The target is a BadM/Rrf2 family transcriptional regulator from Commensalibacter. Its binding site consists mostly of loops, with contributions from strands and helices.

Target sequence: MQISLYTDYALRVLVYLSIHQNRLSSINEIATCYDISQNHLMKVVHHLGKADLISTVRGRKGGLQLSRPPSEITLGSIVRHTEDTEQPIKCGKCIIKEACAIKTIIHKAFDAFYNVLDQYTLDCILQDYDKLEVLLTTIRPQHIDCKTTFS

The first working design, a helical minibinder of 93 residues: GLSEEEKREADRKAERLLRLSRRQFRDLRKQLREAKEDGDEEEKRAVLKMARNVYRENKYKFEKAMKKYPGREKLEEAFEAMLELYEEFERLQ

In silico complex, binder last:
Amino acid sequence: MQISLYTDYALRVLVYLSIHQNRLSSINEIATCYDISQNHLMKVVHHLGKADLISTVRGRKGGLQLSRPPSEITLGSIVRHTEDTEQPIKCGKCIIKEACAIKTIIHKAFDAFYNVLDQYTLDCILQDYDKLEVLLTTIRPQHIDCKTTFS
Amino acid sequence: GLSEEEKREADRKAERLLRLSRRQFRDLRKQLREAKEDGDEEEKRAVLKMARNVYRENKYKFEKAMKKYPGREKLEEAFEAMLELYEEFERLQ
Repeated sequence: MQISLYTDYALRVLVYLSIHQNRLSSINEIATCYDISQNHLMKVVHHLGKADLISTVRGRKGGLQLSRPPSEITLGSIVRHTEDTEQPIKCGKCIIKEACAIKTIIHKAFDAFYNVLDQYTLDCILQDYDKLEVLLTTIRPQHIDCKTTFS
Repeated sequence: GLSEEEKREADRKAERLLRLSRRQFRDLRKQLREAKEDGDEEEKRAVLKMARNVYRENKYKFEKAMKKYPGREKLEEAFEAMLELYEEFERLQ
């Protein structure tokens, strides 16, 4: 089982905003920093906005900001919005549905998964804030290349 | 009591946290002044929200550090300095 590219992009947006909490950030600057598609990022940003994980400010000086401090955003809350795991197995017309426990067992497994993620906040994954800040900061009058991966 | 190594660790942490807080509130004060000069109420509201979130995150980080290094005076002084940064910001409102 692997987390989706959508979840990966969502986490990258949220980490970026966590490093730049004292200013608004544009979709374009985030996309440029990570070297990812602006179209894909726009879709992620819209979803994060609907989940109330980020706020969008319109206008020329507009941009994105976190809705809450990183220490108040659990990883479980992020992944619940970006992964569709509420029905991890579909037993609709399965002929053994009434005598099979597989759905219940799988739900228990995903409950344990989210219980672990709920113990960590976005702040917890910023282990080296100073290094992340250098990697993710655009400095005027020069631009620092932000194409480094986190893995 | 804290060992000498723990005191040095706490002091380095205090310096780092306060330096970040000072930079953040300096940038936020600049943005607030610009929003007021431009008469841009939406920008002003966004800056106020950012400042509140930055304050809450910094408060959390200082409280966590003070729990790890209890009684370290330089860490407590840095925390009070951060609280004053936010109070000064609020007075500009």

All structures and binding effects here are computed rather than measured, so they may be mistaken. Mutations always refer to the binder.

## Variant 1

Q: Does E42→R/R56→L favour or disfavour binding?

A: It is predicted to disfavour binding strongly. On helix 2, E42 hydrogen-bonds to the backbone of target R58, while R56 lies against target P69 and forms a salt bridge with target E72. Leucine cannot keep that bridge, which may matter, but no reliable complex emerges.

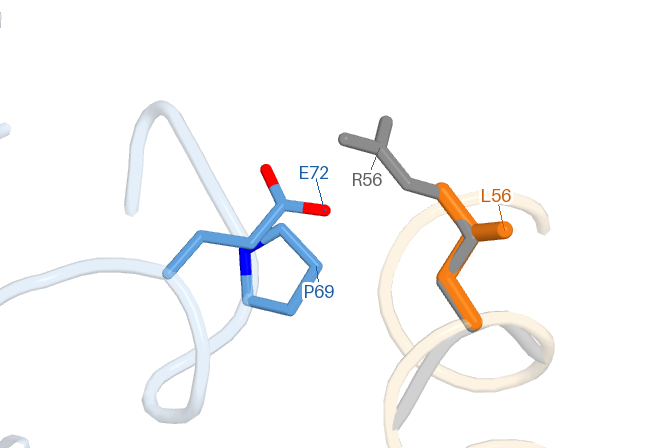
R56→L near target P69 and E72, with the old side chain gray, the new one orange and target residues blue. Dashes in these pictures mark polar contacts in a single prediction; some don't hold up in repeat predictions, and the text doesn't count them.

## Variant 2

Q: Consider Q31→W/D38→Q. Does it raise, lower or preserve binding?

A: It lowers predicted binding sharply. On helix 1, Q31 hydrogen-bonds to the backbone of target N22, and D38 pairs with target K61. A bulky ring and a lost charge could undo these links, though the variant's placement is uncertain.

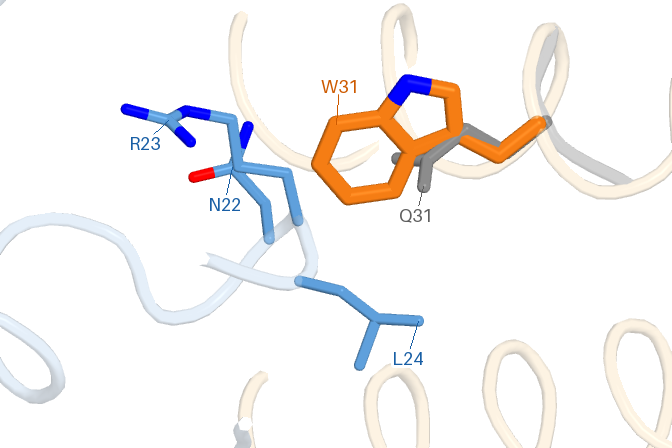
Q31→W overlaid on the earlier pose, beside target N22, R23 and L24.

## Variant 3

Q: Relative to the working design, would D27→N/N53→L be expected to raise or lower binding?

A: Lower it greatly, most likely. D27 hydrogen-bonds to target N22, and N53 to the backbone of target L66. The new contacts are unresolved, but leucine's side chain cannot form hydrogen bonds, a plausible cost.

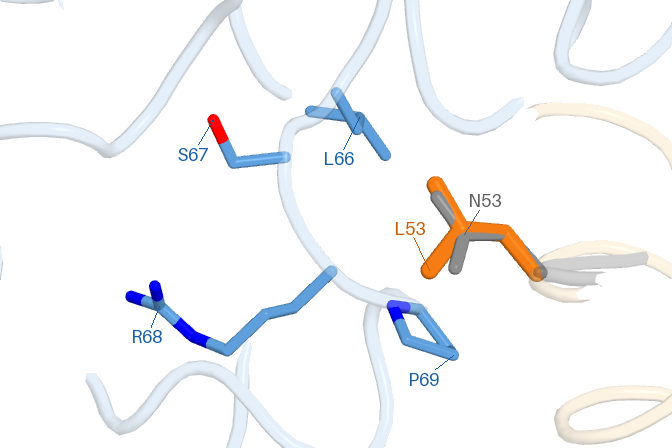
N53→L overlaid on the earlier pose, beside target L66 through P69.

## Variant 4

Q: Would M50→L/N53→I make the binder bind any differently?

A: Yes, far more weakly in the prediction. M50 nestles among target N22, R23, L24 and Q65. Branched leucine may fit there less well, and isoleucine lacks N53's amide. The variant has no dependable pose to test either idea.

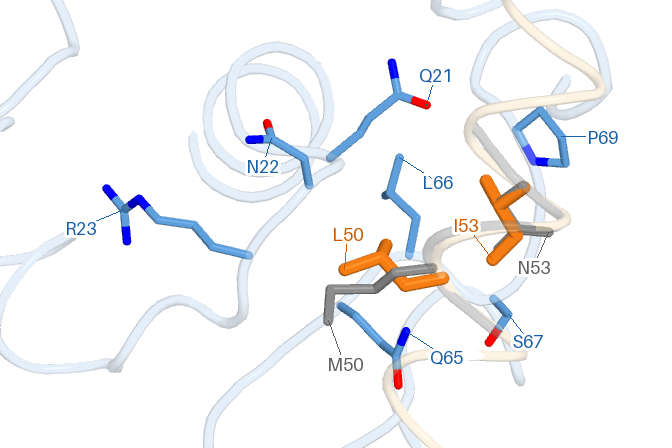
M50→L/N53→I overlaid on the earlier pose, near target N22, Q65, L66 and P69.

## Variant 5

Q: Is E42→R/E57→Y favourable or unfavourable for binding?

A: Very unfavourable, as modelled. E42 touches target V57 and R58, while E57 rests on target P69 and P70 and hydrogen-bonds to target S71. The variant cannot be placed reliably, so its contacts offer no explanation.

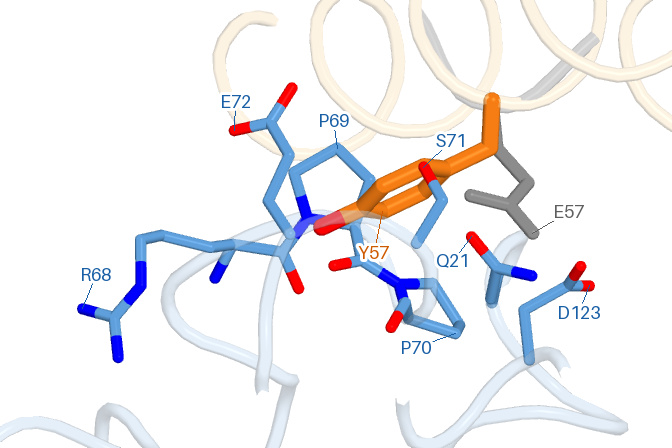
E57→Y overlaid on the earlier pose, near target P69, P70, S71 and D123.

## Variant 6

Q: Take N53→R/K61→T. Is binding raised, lowered or preserved?

A: Predicted binding falls steeply, with no clear bound arrangement. Binder K61 only grazes target Y129, so suspicion falls on long arginine disrupting N53's bond to the target backbone, though neither mutation is isolated.

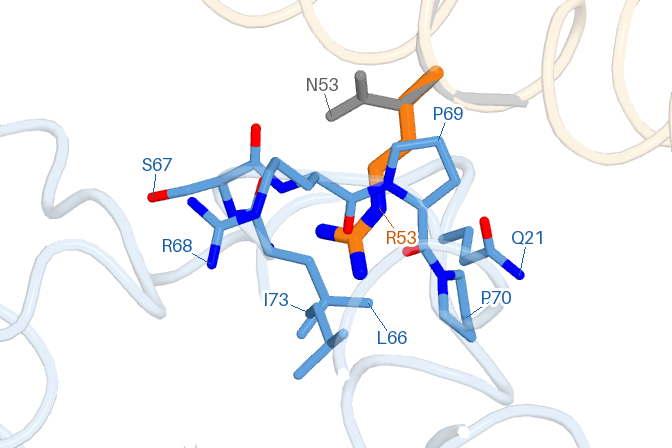
N53→R overlaid on the earlier pose, near target L66 through P70.

## Variant 7

Q: Should E34→W/V54→T raise or lower binding relative to the working design?

A: It is expected to lower it greatly. E34 brushes target K61, and V54 sits against target Q21. Added bulk at the edge or a hydroxyl in a packed spot could be responsible, but the variant's pose is too uncertain to tell.

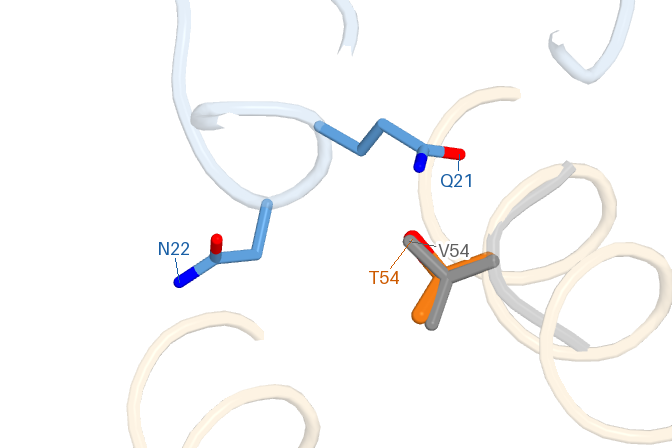
V54→T overlaid on the earlier pose, beside target Q21 and N22.

## Variant 8

Q: Would R23→Y/N53→L change binding?

A: Yes, computed binding is far weaker. Tyrosine gives up binder R23's salt bridge to target E133 and only skims target N22 and H143. L53 still rests on target R68 and P69 but loses the bond to target L66. Hydrogen bonds to target R58 and Q65 also disappear, and new packing on target N22, S67 and D123 apparently cannot compensate.

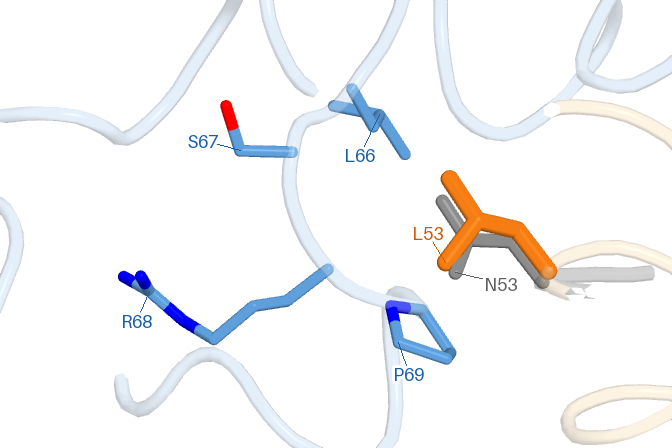
N53→L beside target L66, S67, R68 and P69.

## Variant 9

Q: Does L28→S/R56→W favour or disfavour binding?

A: It heavily disfavours predicted binding, and no trustworthy pose results. Serine offers less surface than L28 for packing against target N22, and tryptophan cannot replace R56's charge opposite target E72. Either loss could contribute.

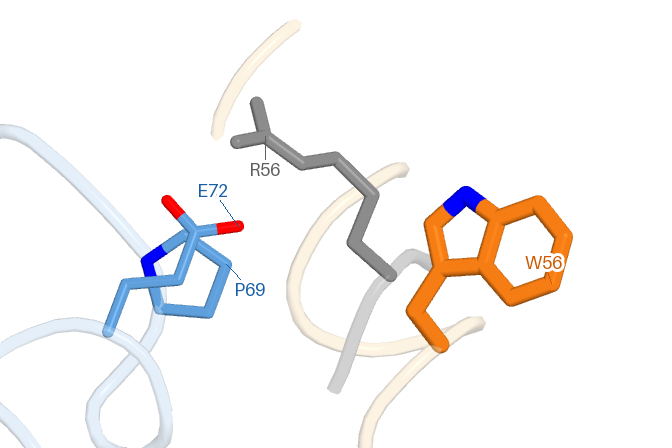
R56→W beside target P69 and E72.

## Variant 10

Q: Consider M50→R/E57→Q. Does it raise, lower or preserve binding?

A: It lowers modelled binding severely. Arginine brings a charge into M50's close-packed site, a possible cost, while glutamine removes one near target D123. The new contacts are unknown, and this pair alone cannot separate the effects.

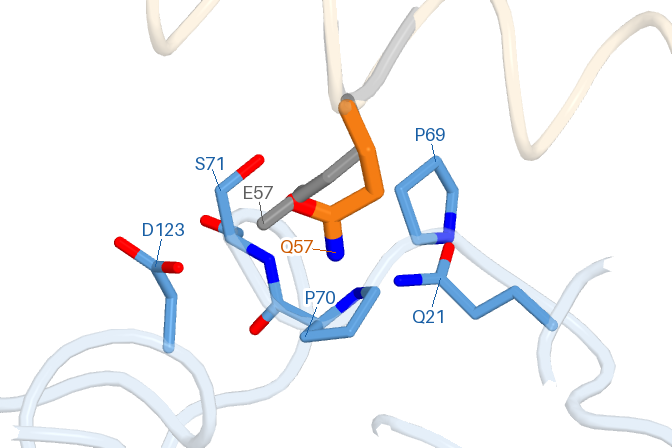
E57→Q overlaid on the earlier pose, near target P70, S71 and D123.

## Variant 11

Q: Against the working design, would E57→Q/K61→L be expected to raise or lower binding?

A: Raise it, most likely. E57 holds a negative charge close to target D123, another acid. Neutral Q57 keeps the hydrogen bonds to target S71 and adds one to D123, plausibly turning repulsion into attraction. Binder Y60 also settles against D123, while L61 hardly reaches it. Both mutations enter the working design, their separate shares unknown.

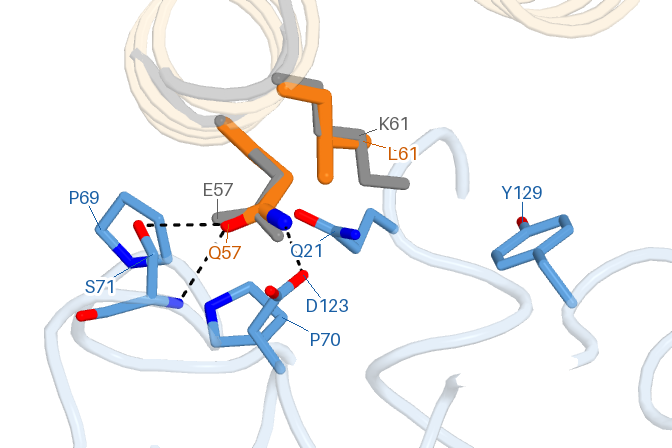
E57→Q/K61→L near target P70, S71, D123 and Y129.

## Variant 12

Q: Would M50→R/Q93→R bind any differently from the new working design?

A: Yes, more weakly, by prediction. R50 stays against target N22, R23 and L24 and hydrogen-bonds to target Q65. However, binder A46 loses its own bond to Q65, and binder E42 lets go of target V57 and R58. Position 93 makes no lasting contact either way, suggesting that R50 unsettles the neighbouring interface.

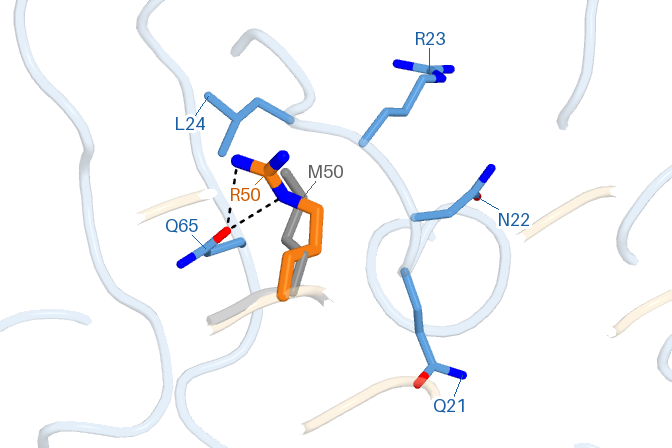
M50→R among target Q21 through L24 and Q65.

## Variant 13

Q: Does E43→F/E73→R work for or against binding?

A: It is predicted to favour binding. F43 keeps the contact with target K61 and reaches target L24, which binder A46 now also touches, although binder Y60 leaves target D123. The ring probably helps by covering nonpolar leucine surface. Position 73, on helix 3, has no steady contact, but an indirect effect is possible. Both mutations are carried forward.

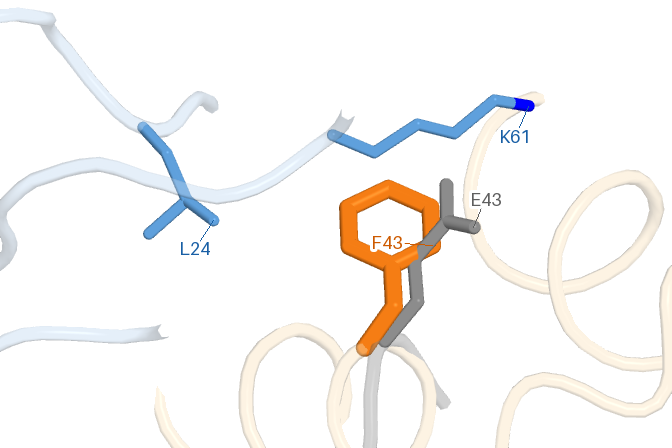
E43→F beside target L24 and K61.

## Variant 14

Q: Take L28→Q/Q31→E. Is binding raised, lowered or preserved?

A: Lowered, as computed. Q28 still lies against target N22 and gains a hydrogen bond to its backbone. E31, however, loses Q31's bond to that backbone and its packing on target R23. The relocated bond seems an inadequate replacement for the original pair's hold on this loop.

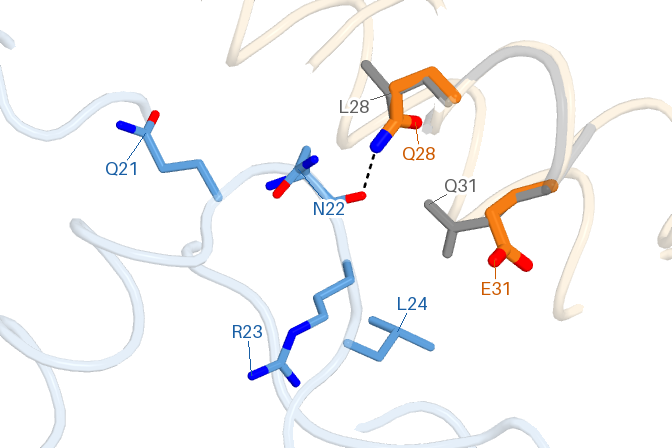
L28→Q/Q31→E beside target Q21 through L24.

## Variant 15

Q: Relative to the working design, would E42→R/Q57→Y be expected to raise or lower binding?

A: Neither; predicted binding is about the same, so the working design stays. R42 lies against target V57 and R58 without the backbone hydrogen bond. Y57 loses the bonds to target S71, but both it and binder Y60 hydrogen-bond to target D123, so gains may offset losses. The same two residues fare far worse in variant 5, suggesting that their effect depends on the rest of the binder.

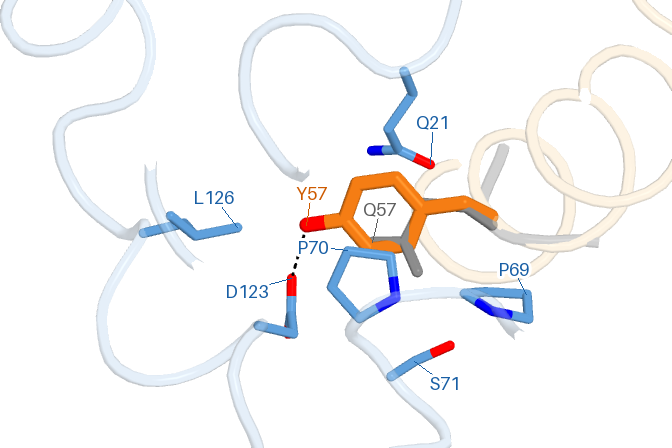
Q57→Y near target P69, P70, S71 and D123.

## What the target wants

The best design is variant 13, which carries E43→F/E57→Q/K61→L/E73→R. It is predicted to bind far better than the start, with a confidently modelled interface.

Final sequence: GLSEEEKREADRKAERLLRLSRRQFRDLRKQLREAKEDGDEEFKRAVLKMARNVYRQNKYLFEKAMKKYPGRRKLEEAFEAMLELYEEFERLQ

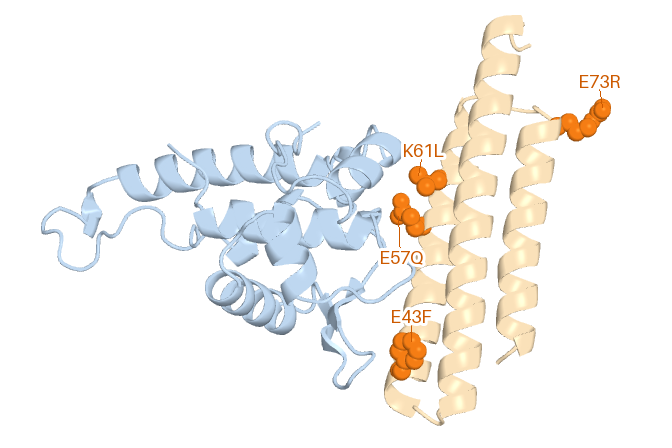
The final complex, with the target pale blue, the binder pale orange and side chains that differ from the start as orange spheres.

The predictions favour an interface carried mainly by binder helix 2. It offers an aromatic ring at 43 for target L24, flexible methionine at 50 between target N22 and Q65, asparagine at 53 for the backbone of target L66, and arginine at 56 for target E72. At 57, they favour a neutral hydrogen-bonding side chain facing target S71 and D123, accompanied here by leucine at 61. On helix 1, they support keeping D27, L28 and Q31 around target N22, a positive charge at 23 for target E133, and acids at 34 and 38 for target K61.

The predictions argue against an acid beside target D123, arginine at binder position 50, and trading the polar links at 23, 53 or 56 for hydrophobic bulk. Because every variant changes two residues, each single-position preference remains an inference.